The binder covered a patch of the 5'-nucleotidase SurE, from unclassified Elusimicrobiota, made up of two helical stretches and a neighbouring loop. Along this surface, nonpolar residues such as alanine, proline and leucine lay among charged ones, most of them lysines.

The target sequence was: MSRILISNDDGIYGIGLNTLIKAIRPLGEVIVVVPDSERSAASHSITLHKPFRVQRMPIELGVKDLIYVYVANGTPSDCVKFGIHQVLKDKKVDLVIGGINNGPNLGEDTIYSGTVAVARQGAMLGVPAFAISVTKDSKPSFLMAAKIAYKIAKKVLKNKLPARVFLNVNVPPNLNHNSSLKVTSLGRRVYGKAIPSGIDPRGNPYYWLAGDVPKGIPEKGTDIEAIKSHFVSVTPLTLDSTCNSFLPELNSWKF

The binder was a nanobody (VHH) with the starting sequence: QLQLVETGGGLVKPGGSLRLSCVVSGFTIDYYLMAWVRQAPGKELEWVSDIFPYVDDIYYADSVKGRFTISTDNAKNTLYLQMSSLKPEDTAVYYCARATGLNLGQADYWGQGTQVTVSS

Predicted structure:
Amino acid sequence: MSRILISNDDGIYGIGLNTLIKAIRPLGEVIVVVPDSERSAASHSITLHKPFRVQRMPIELGVKDLIYVYVANGTPSDCVKFGIHQVLKDKKVDLVIGGINNGPNLGEDTIYSGTVAVARQGAMLGVPAFAISVTKDSKPSFLMAAKIAYKIAKKVLKNKLPARVFLNVNVPPNLNHNSSLKVTSLGRRVYGKAIPSGIDPRGNPYYWLAGDVPKGIPEKGTDIEAIKSHFVSVTPLTLDSTCNSFLPELNSWKF
Amino acid sequence: QLQLVETGGGLVKPGGSLRLSCVVSGFTIDYYLMAWVRQAPGKELEWVSDIFPYVDDIYYADSVKGRFTISTDNAKNTLYLQMSSLKPEDTAVYYCARATGLNLGQADYWGQGTQVTVSS
């Protein structure tokens, strides 16, 4: 029986968690470890200087259908580490899934994403992994993403992934009838330069670093282009950020 | 209490049709992988078909593809197997099961089975 670890960056109450659990649990034993609060833009942060605390909480999936999940005071990456090393110690974990996130994780946004960090952490610990997000927060989008997660999970459990590789999946709101998926590379984002500011009631300045919603460049073959064309985007990512194509030139530099 | 009850079996001539039903209580079939599994006399279990209604995923064994149709009725919490163009080799006890695994996977709950006999 396969063992599948699920985490997210939304915590226990998101519709994306319930829809994912329902879709995945026919494939094996599902273990859920999630943060106690929303951790949007947590990146791959980890907890070093405070105790990690966890509680088991019930969630209801259907009529008389309870599952217990672990809810913790840590980051999405912490939850994956705890799930693999403590909850499932001495047992093989066959798959780690991050999601379903209630917003896109496209292009360079994957650097900031706690959802993508779940999958990256799984890969770091030697477990096949993927992250899945909807690009529009709607119930139909989450249901479609659940179907896609099931299909991808079946393929990954059967075929496995290369060592240190994980998948980033984005699901658009209006998927065409043939359920086409595109294998993509990461696209590029354009982030606004403006940092809006204001003065609080005590006279202190404050700033909004989030700014405007980033634009995407829909270059051919990228996740951004696939989403704009109403395809599911599946991007294989690696842990290694080495720019291998620049190594020869850098070696020619005289230091 | 979980219960799976098959009905609709019987004797039928080659080329005939039957519809099997499996009424499920104790859980909602929408969120589970449901299967039909058969055992011919003196043979091992054969995974015939499965359906996961929540994601619209359906599987057929090569031996029945094109002749059998699996479906569900969510309002009645019932699984069906429509069998057509029946052959003598389809003679078996047919079980309704809740699957728990990959490709021709394992099942954790089984019905008692219903006999299908295809003969001249």
């Amino acid at each position: 029986m396969s063992r599948i670890l699920i985490s997210n960056d939304d915590g226990i109450y998101g519709i994306g968690l319930n829809t994912l659990i329902k879709a995945i649990r026919p494939l094996g034993e599902v273990i859920v470890v999630v943060p106690d609060s929303e951790r949007s833009a947590a990146s791959h942060s980890i907890t070093l200087h405070k105790p990690f605390r966890v509680q088991r909480m019930p969630i209801e999936l259907g009529v008389k259908d309870l599952i217990y999940v672990y809810v913790a005071n840590g980051t999405p990456s912490d939850c994956v580490k705890f799930g693999i090393h403590q909850v499932l110690k001495d047992k093989k974990v066959d798959l780690v899934i991050g999601g379903i996130n209630n917003g896109p994780n496209l292009g360079e946004d994957t650097i900031y994403s706690g959802t993508v960090a779940v999958a990256r952490q799984g890969a770091m610990l030697g477990v096949p992994a993927f992250a899945i997000s909807v690009t529009k927060d709607s119930k139909p989008s989450f249901l479609m993403a659940a179907k896609i997660a099931y299909k991808i999970a079946k393929k990954v459990l059967k075929n496995k992934l290369p060592a240190r590789v994980f998948l980033n999946v984005n699901v658009p709101p209006n998927l065409n009838h043939n359920s086409s998926l595109k294998v993509t590379s990461l696209g590029r984002r354009v982030y606004g330069k403006a940092i809006p500011s204001g003065i609080d009631p005590r006279g202190n300045p404050y700033y909004w670093l989030a700014g405007d919603v980033p634009k995407g460049i829909p270059e051919k073959g990228t996740d951004i282009e696939a989403i704009k064309s109403h395809f599911v985007s599946v991007t294989p990512l690696t842990l290694d950020s080495t720019c291998n194509s620049f190594l020869p030139e850098l070696n020619s530099w005289k230091f | 209490q979980l219960q799976l009850v098959e009905t609709g079996g019987g004797l039928v001539k080659p080329g005939g049709s039957l519809r099997l039903s499996c009424v499920v209580s104790g859980f909602t079939i929408d969120y589970y992988l449901m299967a039909w599994v058969r055992q011919a006399p003196g043979k091992e279990l054969e995974w015939v078909s499965d359906i996961f209604p929540y994601v619209d995923d359906i599987y057929y064994a090569d031996s029945v593809k094109g002749r059998f149709t699996i479906s569900t009725d969510n309002a009645k919490n019932t699984l069906y197997l429509q069998m057509s163009s029946l052959k003598p080799e389809d003679t078996a006890v047919y079980y309704c099961a809740r699957a728990t695994g990959l490709n021709l996977g394992q099942a954790d709950y089984w019905g008692q089975g219903t006999q299908v006999t295809v003969s001249s």

Residues were numbered sequentially along each chain, without an antibody numbering scheme. All structures and outcomes were computed rather than measured, with binding predicted from a model's assessment of the interface. A script chose the mutations, and each variant was built from and compared with the incumbent, the best design up to that point.

In the starting model, the binder's CDR1 lay against K22, R25 and D65 of the target. CDR2 reached across both target helices, from A23 and P26 on one to K147, Y150 and K154 on the other, while CDR3 touched the target's L27.

The first variant changed Y to F at position 32 in CDR1, where the tyrosine rested against the target's R25 and hydrogen bonded to R25 and D65. Predicted binding was essentially unchanged, and the starting design remained the incumbent. Lacking the hydroxyl, F32 lost the hydrogen bonds but still lay against R25, and a backbone hydrogen bond appeared between the binder's G101 and the target's P26. Either the hydroxyl contributed little or the new bond offset its loss.

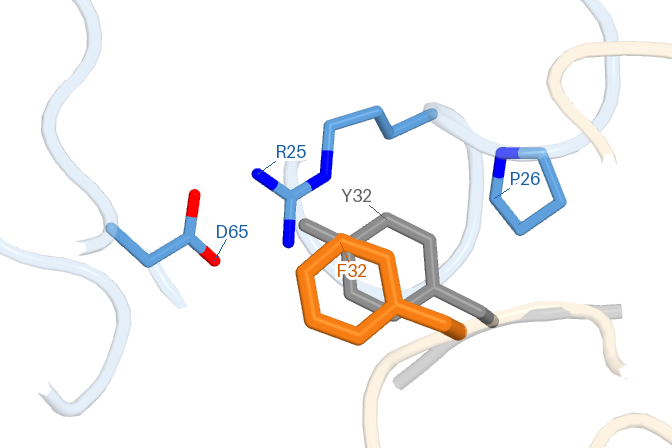
Y to F at position 32, with the old side chain in gray, the new one in orange and the target's R25, P26 and D65 in blue. These views use one predicted model apiece and draw its polar contacts as dashes; the text counts only contacts that most of the models share.

Mutating Y to D at position 32 replaced the same partner of the target's R25 and D65 with a short, acidic side chain. This was expected to reduce affinity and was not kept. The model could not place the variant reliably, but the contrast with phenylalanine suggested that losing the ring, or bringing a negative charge near D65, was unfavorable.

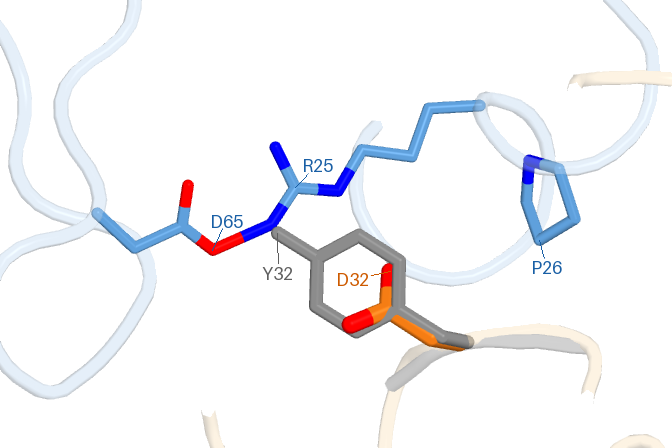
Y to D at position 32, overlaid on the incumbent's pose beside the target's R25, P26 and D65.

In CDR3, the mutation of T to L at position 100 enlarged a residue that only grazed the target's M1 and P26. It made no appreciable difference to expected affinity, so threonine stayed. The leucine did settle against M1, but contact with a chain terminus, which is often mobile, may have been worth little.

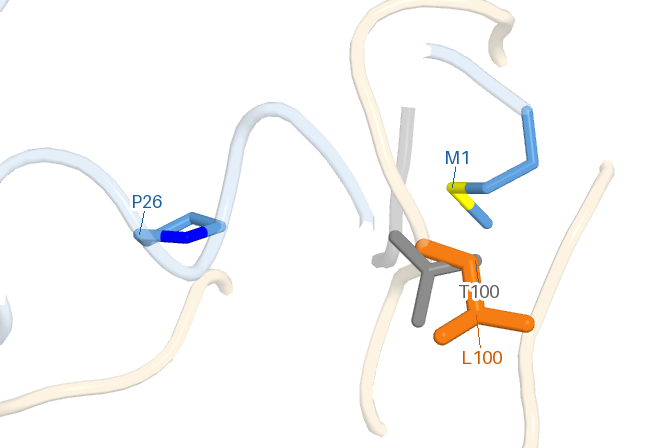
T to L at position 100, shown with M1 and P26 of the target.

Further along CDR3, L to S at position 102 put a small polar residue in place of one that leaned on the target's L27. The mutation was predicted to improve binding greatly, and this variant became the incumbent. Serine made no lasting contact with the target, but the binder shifted. Its framework residue L2 now met the target's V63 and K64, and its Y54 gained a hydrogen bond to the backbone of the target's L143 while leaving K22. The salt bridge from the binder's D56 to the target's K147 was lost. The benefit thus appeared indirect, with removal of the leucine perhaps allowing a better fit elsewhere.

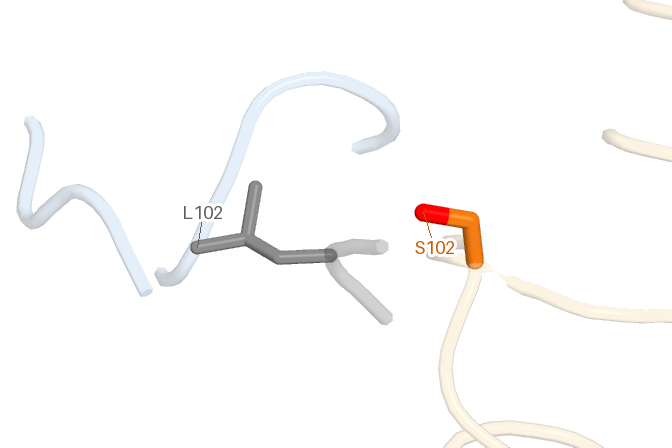
L to S at position 102, with the old binder overlaid on the new pose and no target residue near enough to be drawn.

On this background, V to D at position 55 altered a CDR2 residue seated against the target's K147 and Y150. A large reduction in affinity was expected, and valine was retained. No dependable pose emerged. Although aspartate might in principle have paired with the lysine, it probably sacrificed nonpolar contact and put a charge where it was costly to strip of water.

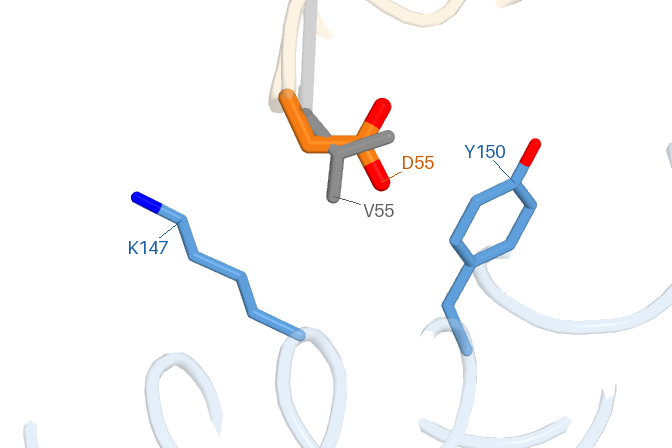
V to D at position 55, overlaid on the incumbent's pose with the target's K147 and Y150.

The next variant carried T to S at position 100, whose threonine lay against the target's R25 in the shifted pose. It was predicted to impair binding and was set aside. Serine still touched R25, so the contacts offered no clear explanation for the loss.

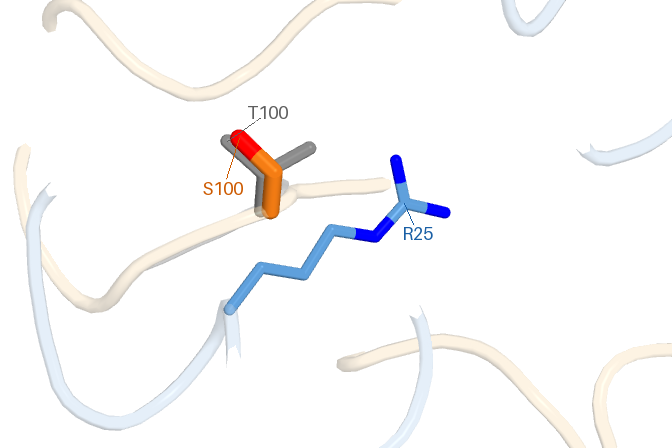
T to S at position 100, next to R25 of the target.

The mutation of F to I at position 52 removed a CDR2 ring that spanned the target's helices, touching A23 and P26 on one side and Y150 on the other. Binding was predicted to be severely impaired, and the incumbent stood. The variant's placement was uncertain. Isoleucine is also hydrophobic, so the result suggested that the reach or flat shape of the ring mattered here.

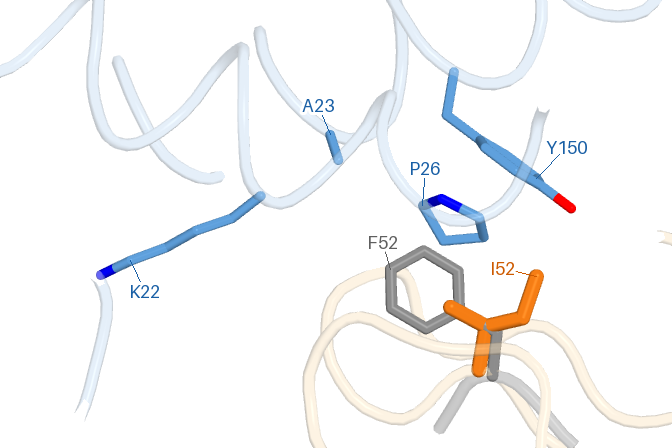
F to I at position 52, among the target's K22, A23, P26 and Y150.

Also in CDR2, Y to L at position 54 replaced a tyrosine that contacted the target's A23, A146 and K147 and hydrogen bonded to the backbone of L143. This was expected to enhance affinity substantially, and the mutation joined S102 in a new incumbent. Leucine gave up the hydrogen bond but kept the contacts with A23, A146 and K147, and the binder's Y31 now reached A146 as well. A smaller nonpolar side chain plausibly fitted better against the two alanines and left room for the CDR1 tyrosine.

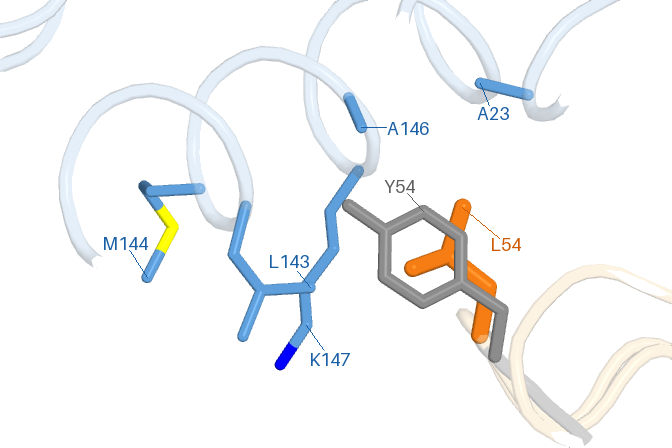
Y to L at position 54, with the target's A23, L143, M144, A146 and K147.

With V to Q at position 55, a longer, neutral but polar residue took the place of the valine that lay on the target's K147 and Y150. The variant was predicted to impair binding markedly and was discarded. It yielded no trustworthy pose. Since both glutamine and aspartate fared poorly, charge alone was an unlikely explanation, and the site seemed to prefer a compact, nonpolar side chain.

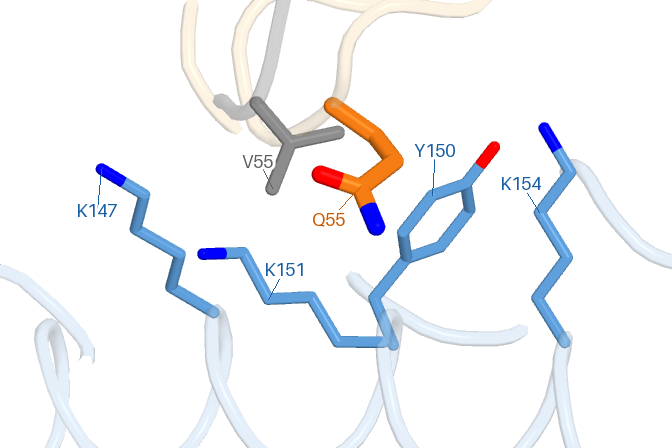
V to Q at position 55, near the target's K147, Y150, K151 and K154.

Another variant introduced F to Q at position 52, exchanging the ring that touched the target's A23, P26 and Y150 for an amide. Expected affinity fell sharply, leaving the incumbent in place. The model did not settle on a binding arrangement, but a flexible polar group was presumably a poor substitute on this largely nonpolar surface.

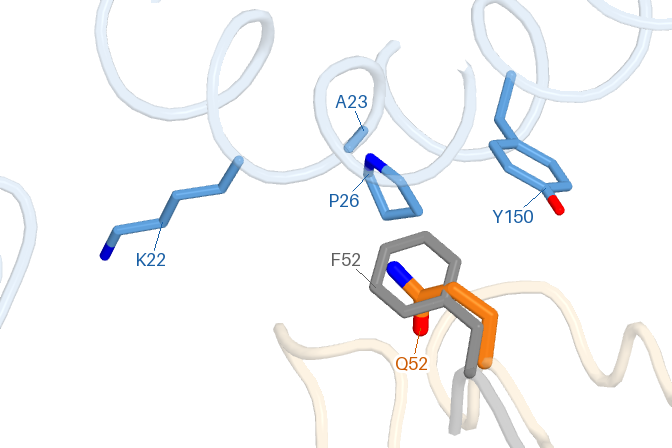
F to Q at position 52, shown with K22, A23, P26 and Y150 of the target.

Changing L to V at position 54 shortened the side chain that met the target's A23, A146 and K147. This was expected to reduce affinity greatly, so leucine was kept. Valine touched only K147. The binder's Y31 gained contact with the target's A23 and a hydrogen bond to the backbone of L143, while the binder's T100 parted from the target's R25. Valine was probably too short to reach the alanines, and the new contacts of Y31 apparently did not compensate.

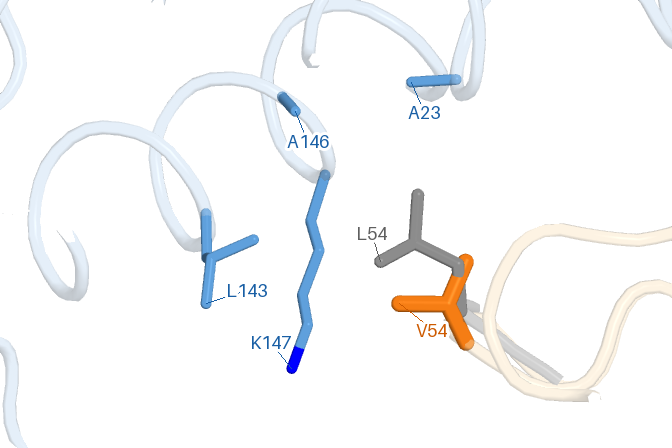
L to V at position 54, facing the target's A23, L143, A146 and K147.

The mutation of L to I at position 54 preserved the size of the residue lying on the target's A23, A146 and K147 but moved its branch point. A large impairment of binding was predicted, and the variant was dropped. Like valine, isoleucine held only K147, and here the binder's Y31 also lost the target's A146. Both substitutes branch at the beta carbon, whereas leucine branches one carbon further out, which likely placed its methyl groups within reach of the alanines.

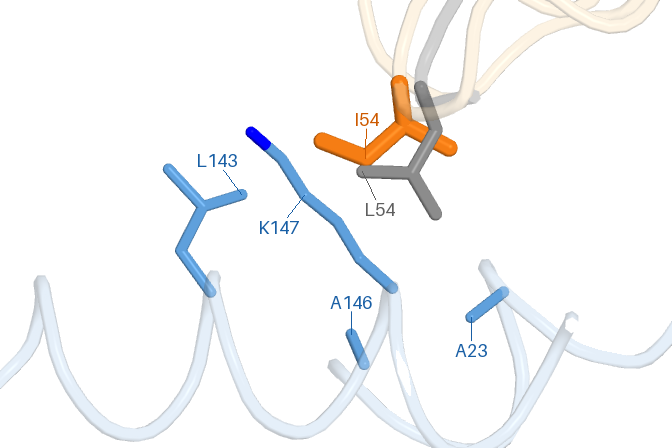
L to I at position 54, with A23, L143, A146 and K147 of the target.

At the base of CDR3, R to E at position 98 reversed the charge of an arginine that hydrogen bonded to the backbone of the target's V63 and K64. It was predicted to impair binding heavily and was not carried forward. No reliable structure was obtained. Arginine can donate hydrogen bonds to backbone carbonyls and a glutamate side chain cannot, so the mutation probably loosened the hold on this target loop.

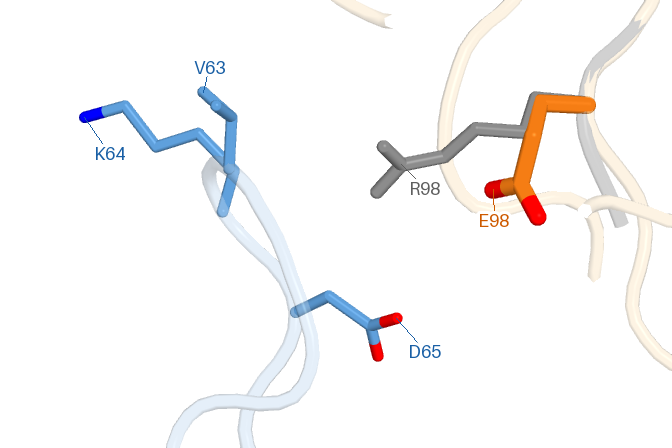
R to E at position 98, overlaid on the incumbent's pose beside the target's V63, K64 and D65.

Mutating F to A at position 52 left a methyl group where the ring had met the target's A23, P26 and Y150. Affinity was expected to be much reduced, and phenylalanine stayed. Alanine retained only P26, and the binder moved: its V55 came against the target's A23, but its Y31 lost A146 and its L54 lost A146 and K147. Together with the isoleucine and glutamine variants, this suggested that the ring both filled the space between the helices and kept neighbouring binder residues in position.

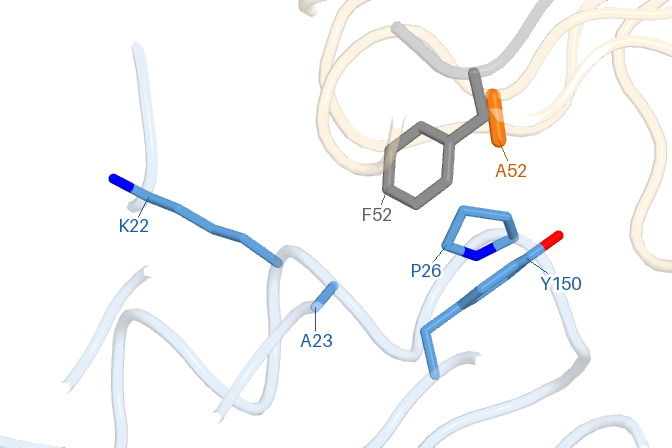
F to A at position 52, alongside the target's K22, A23, P26 and Y150.

In CDR1, L to D at position 33 changed a residue that rested on the target's P26. The prediction was for strongly impaired binding, and the incumbent was retained. The pose was too uncertain to interpret, but a proline ring offers a carboxylate no polar partner, so nonpolar contact was likely lost with nothing in return.

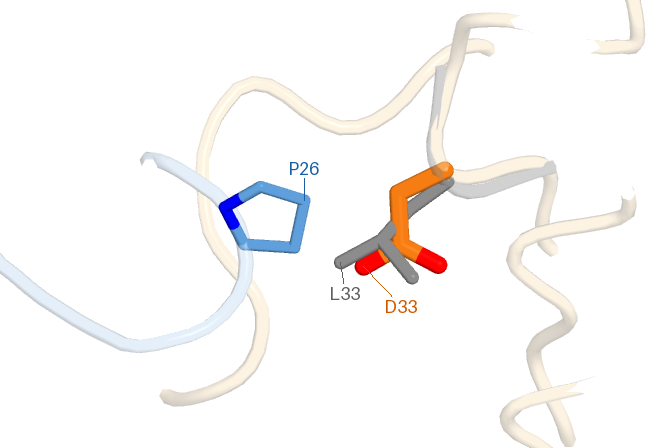
L to D at position 33, overlaid on the incumbent's pose with the target's P26.

The variant with Y to I at position 31 replaced a CDR1 tyrosine that stretched from T19 and K22 on one target helix to L143 and A146 on the other. It was expected to reduce affinity considerably and was not adopted. Isoleucine reached only K22, and the binder's R98 lost its hydrogen bond to the backbone of the target's K64. The shorter side chain seemed unable to bridge the helices.

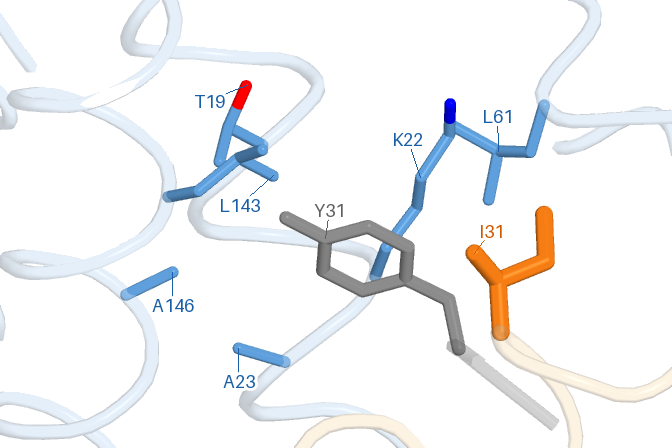
Y to I at position 31, among the target's T19, K22, A23, L61, L143 and A146.

Finally in CDR1's pair of tyrosines, Y to R at position 32 put a positive charge where the incumbent's side chain touched and hydrogen bonded to the target's D65. This was predicted to impair binding, and tyrosine was kept. Arginine formed a salt bridge with D65 but also came close to the target's positively charged R25. Elsewhere, the binder's L33 and T100 lost the target's P26 and R25, respectively, and its R98 lost the hydrogen bond to the backbone of the target's V63. With opposite target charges so near each other, a residue of either sign probably met some repulsion, consistent with neutral phenylalanine being tolerated where aspartate and arginine were not.

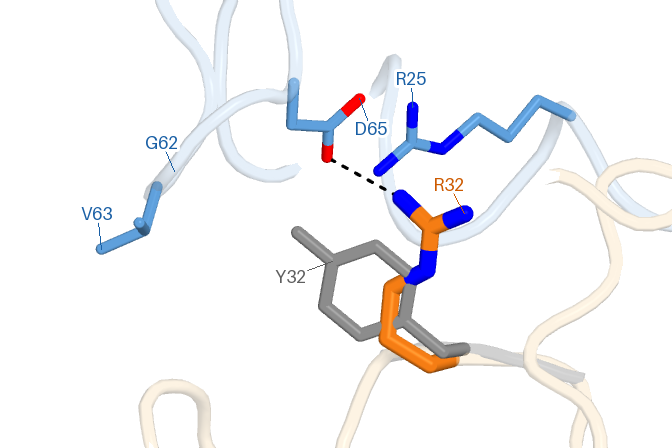
Y to R at position 32, with the target's R25, G62, V63 and D65.

The best design overall carried two mutations, L to S at position 102 and Y to L at position 54. Its interface was modelled with confidence, and it was predicted to bind far better than the starting nanobody.

Its sequence was: QLQLVETGGGLVKPGGSLRLSCVVSGFTIDYYLMAWVRQAPGKELEWVSDIFPLVDDIYYADSVKGRFTISTDNAKNTLYLQMSSLKPEDTAVYYCARATGSNLGQADYWGQGTQVTVSS

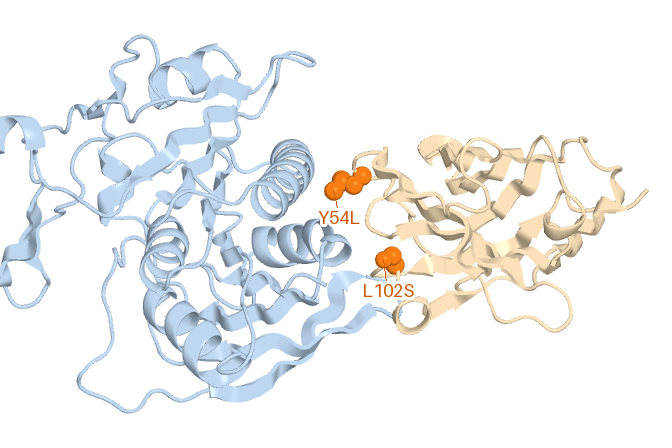
The whole final complex, with the target in pale blue, the binder in pale orange and the mutated side chains, L54 and S102, as orange spheres.

Taken together, the predictions favored a binder that covered the target's two helices with closely fitting aromatic and nonpolar side chains. The rings of the binder's Y31 and F52 spanned the helices, leucine at position 54 fitted against the target's A23 and A146, valine at position 55 lay on its K147 and Y150, and leucine at position 33 covered its P26. Toward the target loop, the predictions favored arginine at binder position 98 as a hydrogen bond donor to the backbone, and a neutral aromatic residue at position 32. Threonine or leucine served at position 100 where serine did less well, whereas position 102 did better with serine than with leucine. The binder's D57 also paired with the target's Y150 and K154, and its L2 and Y109 touched the loop, though these positions were never varied. The changes disfavored were charged or polar replacements at positions 33, 52 and 55, loss of the ring at position 31 or 52, a beta-branched residue or the bulkier tyrosine at position 54, either charge at position 32, and an acidic residue at position 98. Although the target surface was rich in lysine, no added negative charge was predicted to help.